# Residue replacements in a nanobody designed against a DUF1176 protein

The target was a DUF1176 domain-containing protein from Pseudomonadota.

Target sequence: MRRILASAFVTLAAPALAQTPPDTAKAVQVFSAAFADTCSGAFLEDGALIHEPQRFDVLAPSDWGEPAPVVVWQFWCGAGAYNIQHLFLIHTDYRGIHPAALPAPELRVENEDPEDFESPVKSIDIIGWTASVLAINAEFDPDRLEIRETGYWRGIGDASNTAVWRLVNEGFRLMRYDVDASYDGEVNPVTLVSFE

Starting nanobody, numbered sequentially along the chain: EVQLLESGGGEVQPGGSLRLSCAASGFTISSYAMSWYRQAPGKQREWVSTIIFDGITLYAESVKGRFTISRDNAKNTLYLQMSSLRAEDTAVYYCAASRGRDLENDEPSYWGQGTLVTVKP

Predicted starting complex, target first:
């Protein structure tokens, strides 16, 4: 009979089951070490953050077991004129502090006149999926356990996307993706992805 | 000729209020994202707030709840209502206009000359 205990994932002694939740200072250290180049606008000259991250202590559902404690930190990463960039770090008992991966579709948009991006949209196709560590104009709702993003494709906001990710199984699952790919002065999004 | 002209700066006590205006000419502000930026002495210019479509506003965390951006399309004028002012709000405030074409190219196309706001110690 083989032993199947995963006791070796802790390299020395088994840690106590009741871990002290990580403090925000540790999350700031991780953010500064890993993302200073990506989020250079988030730092003062002395290396301190311009904005303290928001912290959320939540219980996240698991499809395979009991809800697990997760800490979510939302860091301001930078801003352009109409899109604020955020980065989310999370803590889970198994993986420690790590960036949230936010999967989203990559799109191919065809216009009726391929030389006029303001002409009517002919088709929108999902051509693949990528995960990002950045979210645009993002809010985390700790009651729904969801990150919502809105990306504006130009300054008047007619072309845009929204995305919703749900915290489950210690990660973020894409639940909804809407897009308005038309540069027509109107907001008429279509839903490309929708799950319960 | 495109112009953005800021006004309304001045000296104020901590906790005080000011309203900045930015009069635009040579283009229609409703066709642009309209923004405020600020630059404190010796610091990099930083984004403060942007208004796009009616009712859609964005704020830097450091000013959220204290500053209100608005515009009057008929007067072609952008506003920033500042309240609960602090010493760290001392800066030259700039009006800017952006149109862009994609998520990554949202830099302003037009800039004003700035108006100085000084919050006394």

All structures and effects on binding were computed rather than measured.

(1) The replacement F53N, in CDR2, improved predicted binding relative to the starting design. Phe53 had rested against target Ile156, Gly157, Asp158 and Val187, whereas the smaller, polar Asn53 only grazed Ile156. Binder Ile52 gained packing against target Tyr82 and Ile156, and the backbone of binder Arg99 gained a hydrogen bond to Tyr82. Removing the ring may have let its neighbors settle closer. This variant became the parent sequence, meaning the best design so far and the basis for further replacements.

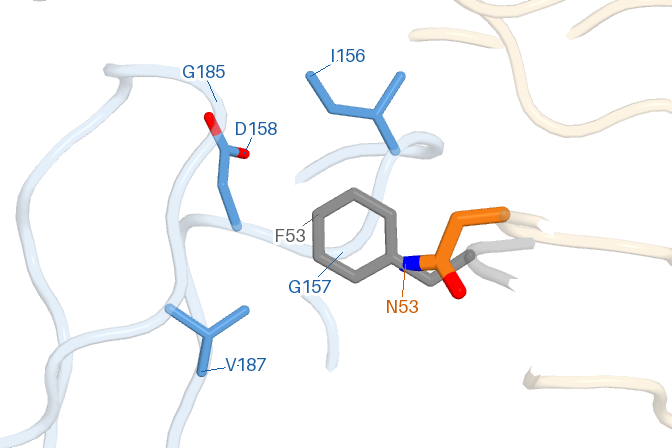
F53N beside target Ile156, Gly157, Asp158 and Val187, with the old side chain in gray, the new one in orange and target residues in blue. These views use one predicted model apiece and draw its polar contacts as dashes; the text counts only contacts that most of the models share.

(2) According to the model, S98N+E107D likely diminished binding greatly. In the parent sequence, Ser98 of CDR3 lay against target Tyr82, and Glu107 made marginal contact with target Gly80. The variant could not be placed reliably on the target. The larger asparagine may have crowded Tyr82, although neither replacement was tested alone.

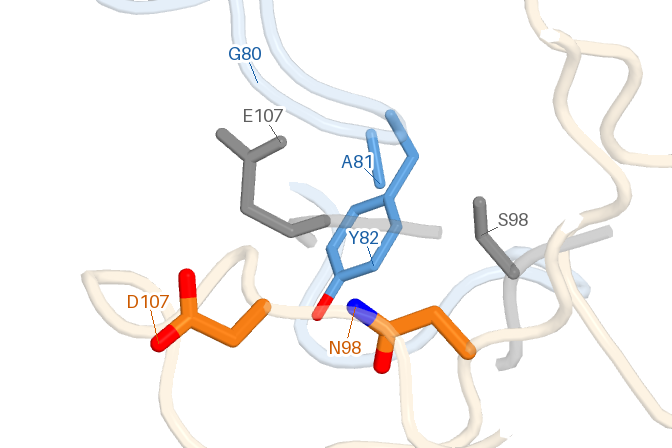
S98N+E107D with target Gly80, Ala81 and Tyr82.

(3) Carrying L103P in CDR3, the binder was predicted to bind much like the parent sequence. Leu103 had packed against target Gly151, Tyr152 and Trp153. Pro103 kept only the Trp153 packing but formed a backbone hydrogen bond to target Asn83, while binder Arg101 gained packing against target Tyr183. The gains and losses apparently balanced, and Leu103 was retained.

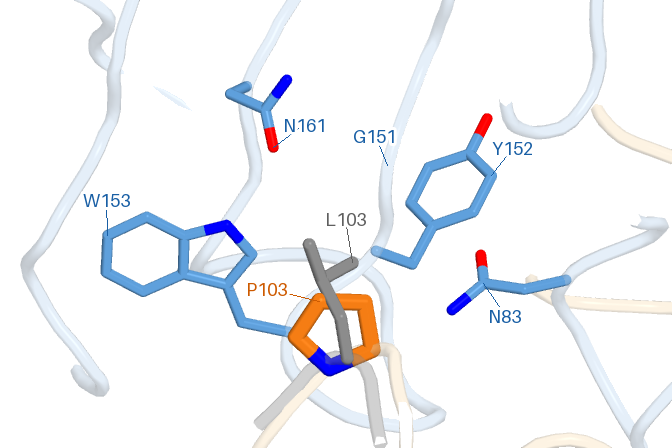
L103P with target Asn83, Gly151, Tyr152 and Trp153.

(4) For E107Y, computed binding to the target was lower. This CDR3 position stayed peripheral, with glutamate skimming target Gly80 and tyrosine skimming target Ala81. However, the salt bridge between binder Arg99 and target Glu118 disappeared, suggesting an indirect cost that the new ring did little to offset.

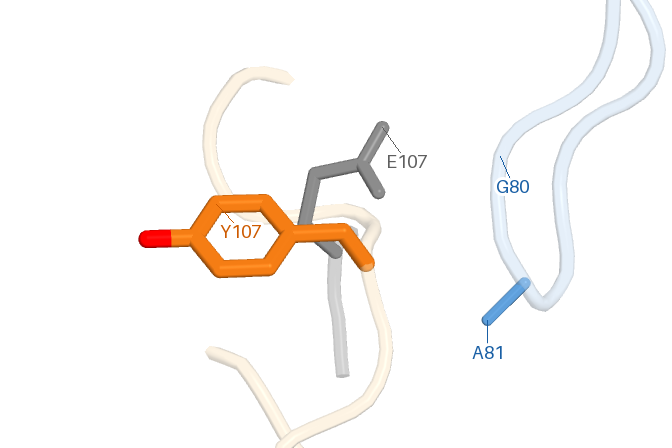
E107Y with target Gly80 and Ala81.

(5) I56Y+R99D amounted to a large downgrade in predicted binding, and no dependable complex emerged. Ile56 of CDR2 had contacted target Tyr152. Arg99 of CDR3 had paired with target Glu118 and bonded through its backbone to target Tyr82 and Gly155, despite lying near the like charge of target Arg154. Aspartate could have repelled Glu118, but the bulkier residue at binder position 56 may also have contributed.

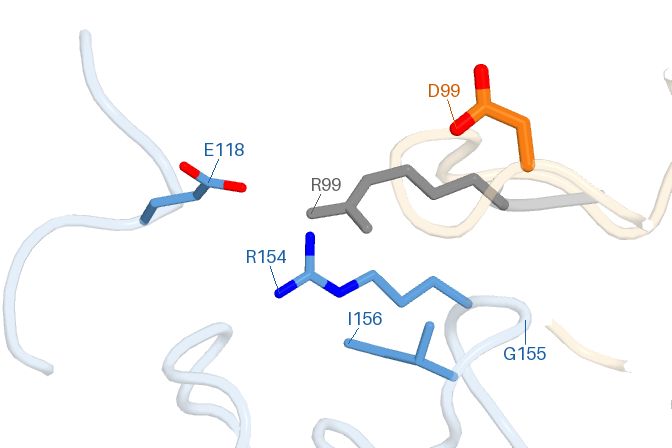
R99D with target Glu118, Arg154, Gly155 and Ile156.

(6) The replacement I52P sharply weakened modelled binding relative to the parent sequence. Ile52 had provided a hydrophobic contact from CDR2 to target Tyr82, Tyr152 and Ile156, and with proline the binding mode became uncertain. Proline has less reach, lacks an amide hydrogen and restricts the backbone, so it probably disturbed the packing, the shape of CDR2 or both.

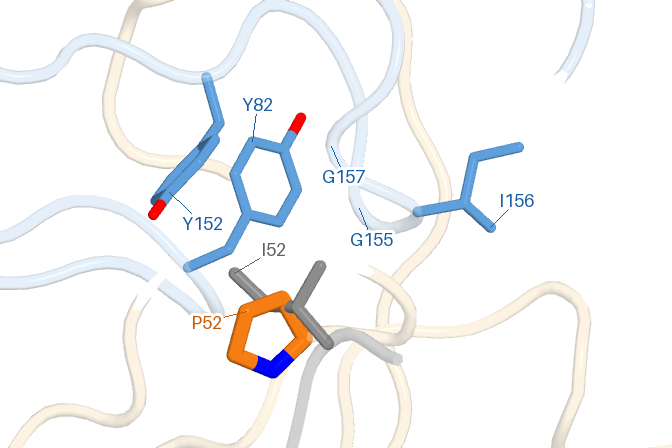
I52P with target Tyr82, Tyr152 and Ile156.

(7) The model indicated that L58Y+R99E likely reduced binding by a wide margin, and it found no convincing arrangement of the two proteins. Leu58 of CDR2 had leaned on target Tyr82, where a larger ring may have fitted poorly. Glutamate at binder position 99 also reversed the charge that had complemented target Glu118. The two effects could not be separated.

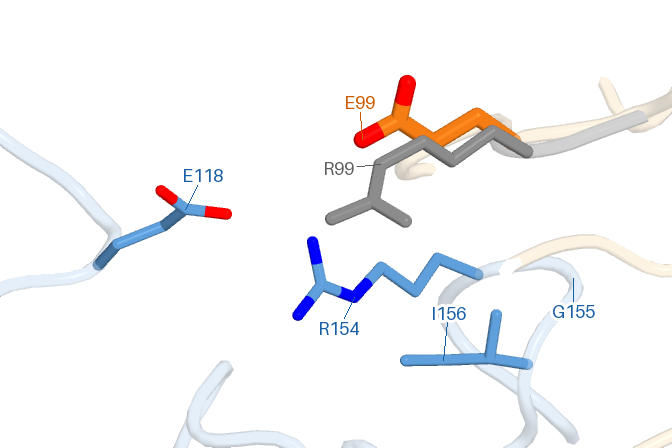
R99E with target Glu118, Arg154, Gly155 and Ile156.

(8) With R99Y+G100F in CDR3, the binder was expected to bind far worse than the parent sequence. Tyr99 formed a hydrogen bond to target Arg154, but lacked the arginine's salt bridge to target Glu118 and its backbone bonds to target Tyr82 and Gly155. Phe100, like the glycine before it, only brushed the surface around target Tyr82, Trp153 and Arg154. The added aromatic bulk seemed to return little for the polar contacts lost.

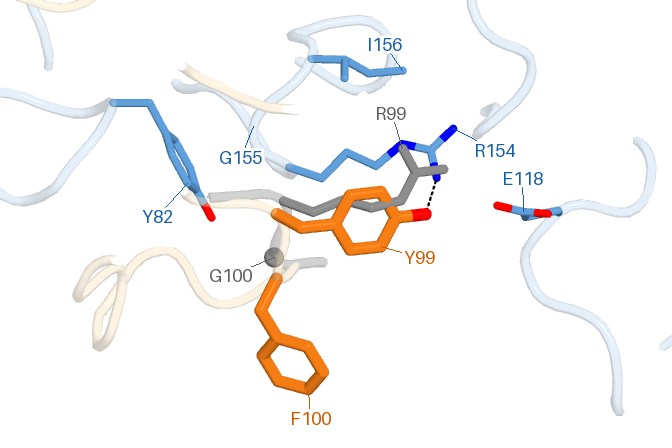
R99Y+G100F with target Tyr82, Glu118, Arg154 and Gly155.

(9) For I52V+D102M, predicted binding was much lower, and the new contacts could not be assigned with confidence. Valine shortened the CDR2 side chain that had reached target Tyr82, Tyr152 and Ile156. Asp102 of CDR3 had shared a main-chain hydrogen bond with target Trp153. Methionine could in principle keep that bond, so any harm it did may have arisen through loop shape or the loss of charge.

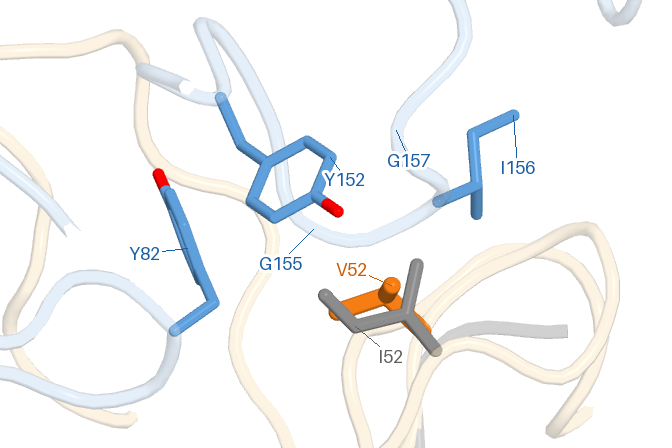
I52V with target Tyr82, Tyr152 and Ile156.

(10) A33V+D102S represented a major setback for computed binding and left no reliable bound structure. Ala33 of CDR1 had fitted against target Tyr82 and Gly155, where a branched valine may have lacked room. This variant also shared the loss of binder Asp102 with the preceding one, so a disturbed CDR3 backbone beside target Trp153 was another plausible cause.

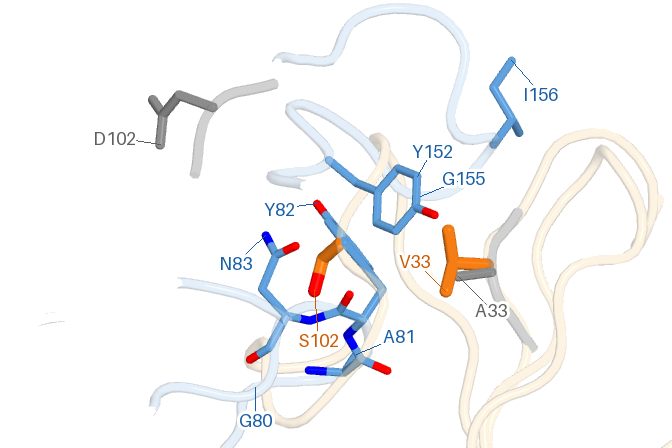
A33V+D102S overlaid on the parent's bound structure, with target Tyr82, Asn83, Tyr152 and Gly155.

(11) The pair T50M+D106W greatly weakened predicted binding, leaving the binder's placement unresolved. Thr50 of CDR2 had packed against target Ala81 and Tyr82 and hydrogen-bonded to the Ala81 backbone. Asp106 of CDR3 had contacted target Gly80 and Tyr82 and bonded to the backbone of Ala81 and Asn83. Both replacements put large, mostly nonpolar groups where short polar ones had met this target loop, which probably spoiled the fit.

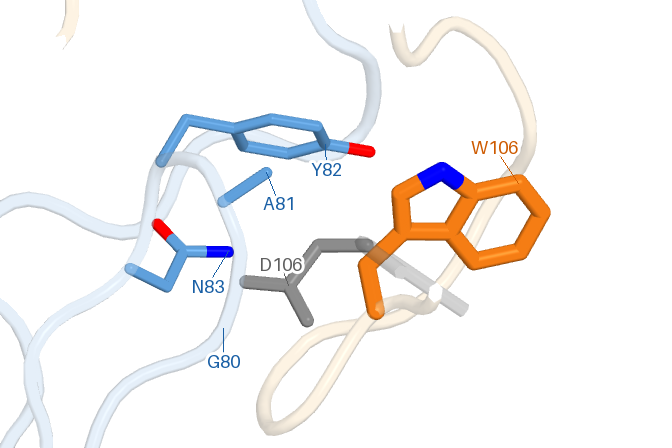
D106W overlaid on the parent's bound structure, with target Gly80, Ala81, Tyr82 and Asn83.

(12) By the model's account, E104G+N105D in CDR3 likely enhanced binding. Neither Glu104 nor Gly104 made a persistent contact with the target. Asn105 had only grazed target Tyr82, whereas Asp105 hydrogen-bonded to it through the binder's backbone. Because the new side chains did not supply this bond, the gain may have reflected a better loop conformation, perhaps allowed by the flexible glycine. Both replacements entered the parent sequence, their separate contributions unknown.

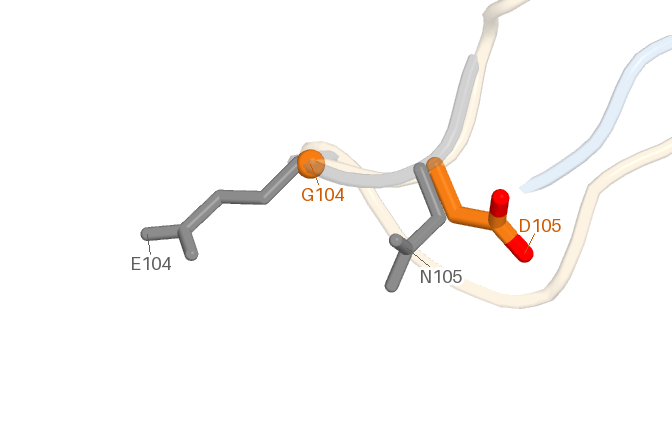
E104G+N105D, with no target residue near enough to be drawn.

(13) Carrying G100W+D106L in CDR3, the binder was predicted to bind far worse than the new parent sequence, and no trustworthy complex was obtained. Leucine could not reproduce the hydrogen bonds from the Asp106 side chain to the backbone of target Ala81 and Asn83. Gly100 had sat loosely beside target Tyr82, Trp153 and Arg154, and tryptophan there may have crowded the site or strained the loop.

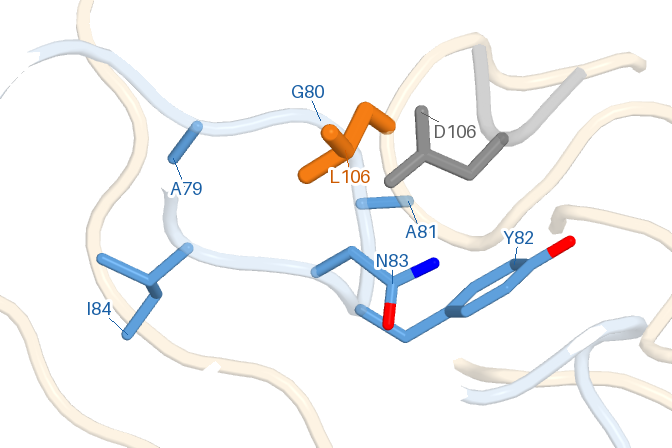
D106L overlaid on the parent's bound structure, with target Gly80, Ala81, Tyr82 and Asn83.

(14) For R99E+D106T, modelled binding was lower. Binder Glu99 kept only a glancing contact with target Gly155, and Thr106 kept only the main-chain bond to target Ala81. Binder Ser98 lost target Tyr82, and binder Arg101 lost target Phe117 and Tyr183. In exchange, binder Leu58 packed against target Asn137, framework Lys64 formed a salt bridge with target Glu139, and binder Gly100 made a main-chain bond to target Gly155. These contacts may have softened the loss, and they showed that R99E did not always prevent a complex from being modelled.

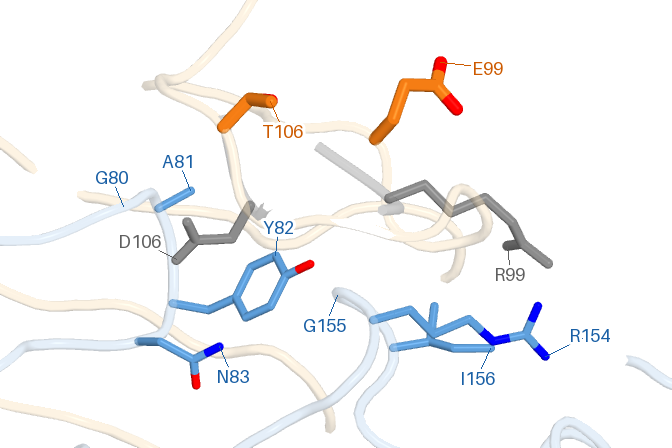
R99E+D106T with target Ala81, Tyr82, Asn83, Arg154 and Gly155.

(15) I52L+G55D, in CDR2, amounted to an upgrade in predicted binding. Leu52 preserved the isoleucine's packing against target Tyr82, Tyr152 and Ile156 and extended it to Gly155. Binder Trp47, in the framework, gained a hydrogen bond to the backbone of target Ala81. Binder position 55 had no lasting target contact as either glycine or aspartate. The contacts suggested a better fit for leucine's branching, although an indirect role for Asp55 was not excluded. Both replacements were carried forward.

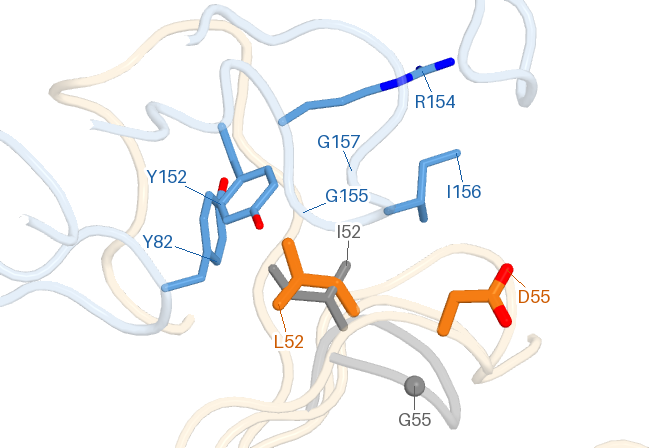
I52L+G55D with target Tyr82, Tyr152, Gly155 and Ile156.

(16) The model suggested that S31Q+T50I likely diminished binding severely. Position 31 of CDR1 remained at the fringe of target Ile156. Binder Ile50 packed against target Ala81 and Tyr82 but lacked the hydroxyl through which threonine had bonded to the Ala81 backbone. Binder Trp47 and Leu58 also lost their packing against target Ile84 and Tyr82, respectively. These changes pointed toward T50I, though it was not tested alone.

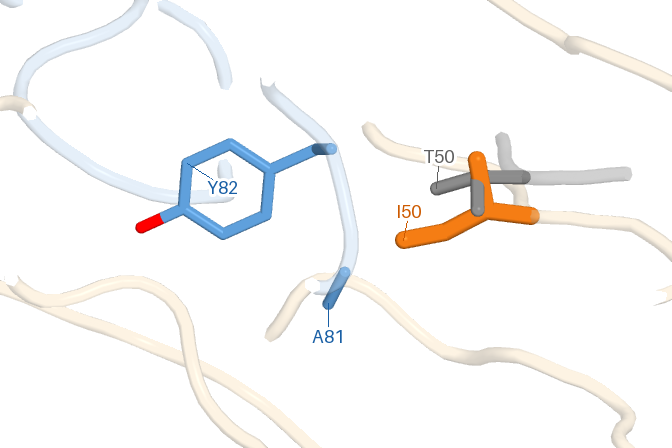
T50I with target Ala81 and Tyr82.

(17) With N53S in CDR2, the binder was expected to bind about as well as the parent sequence. In that parent, Asn53 hydrogen-bonded to the backbone of target Ile156, which Ser53 only brushed. Binder Leu103 meanwhile gained packing against target Ile136. The lost bond was apparently either minor or compensated, and Asn53 was retained.

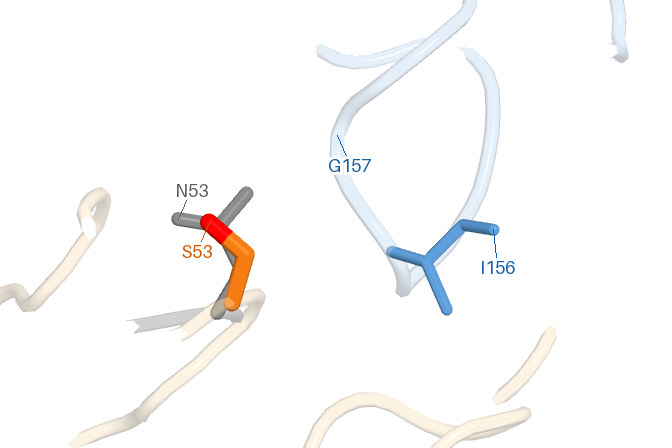
N53S with target Ile156 and Gly157.

The best design overall was variant 15, which carried I52L+F53N+G55D+E104G+N105D. It was predicted to bind far better than the starting nanobody, and its interface was modelled with confidence.

Final sequence: EVQLLESGGGEVQPGGSLRLSCAASGFTISSYAMSWYRQAPGKQREWVSTILNDDITLYAESVKGRFTISRDNAKNTLYLQMSSLRAEDTAVYYCAASRGRDLGDDEPSYWGQGTLVTVKP

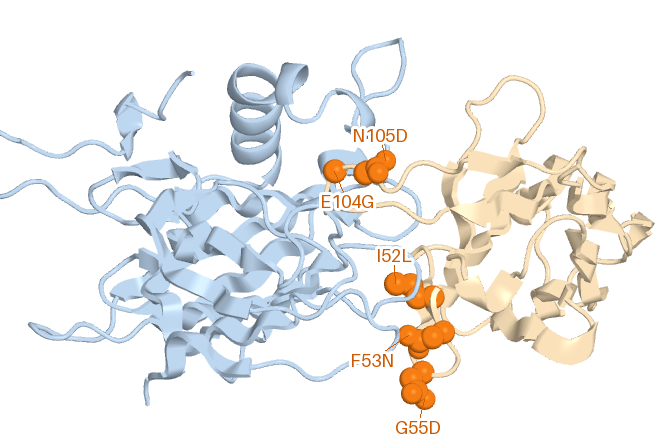
The final complex, with the target in pale blue, the binder in pale orange and side chains that differ from the start as orange spheres.

Taken together, the predictions favored a binder that enclosed target Tyr82 and hydrogen-bonded to the loop around it. Binder Ala33, Leu52, Leu58, Ser98 and Asp106 surrounded the tyrosine, while Trp47, Thr50 and Asp106 bonded to the loop's backbone. The preferred designs kept small residues at positions 33 and 98 and short polar ones at 50 and 106. Bulkier residues there, or in place of Gly100, accompanied large predicted losses, although always alongside a second replacement.

Along the target stretch from Gly151 to Ile156, the predictions favored a branched aliphatic residue at binder position 52, with proline to be avoided, and a small polar residue over phenylalanine at 53. Binder Ile56 and Leu103 added hydrophobic packing, with proline tolerated at 103, and Arg101 reached target Phe117 and Tyr183. Binder Arg99 appeared worth preserving, since every variant that replaced it or lost its salt bridge to target Glu118 fared worse. Finally, the models favored a CDR3 whose backbone could bond to the target at positions 99, 101, 102, 103 and 106, and no variant that introduced an aromatic side chain improved predicted binding.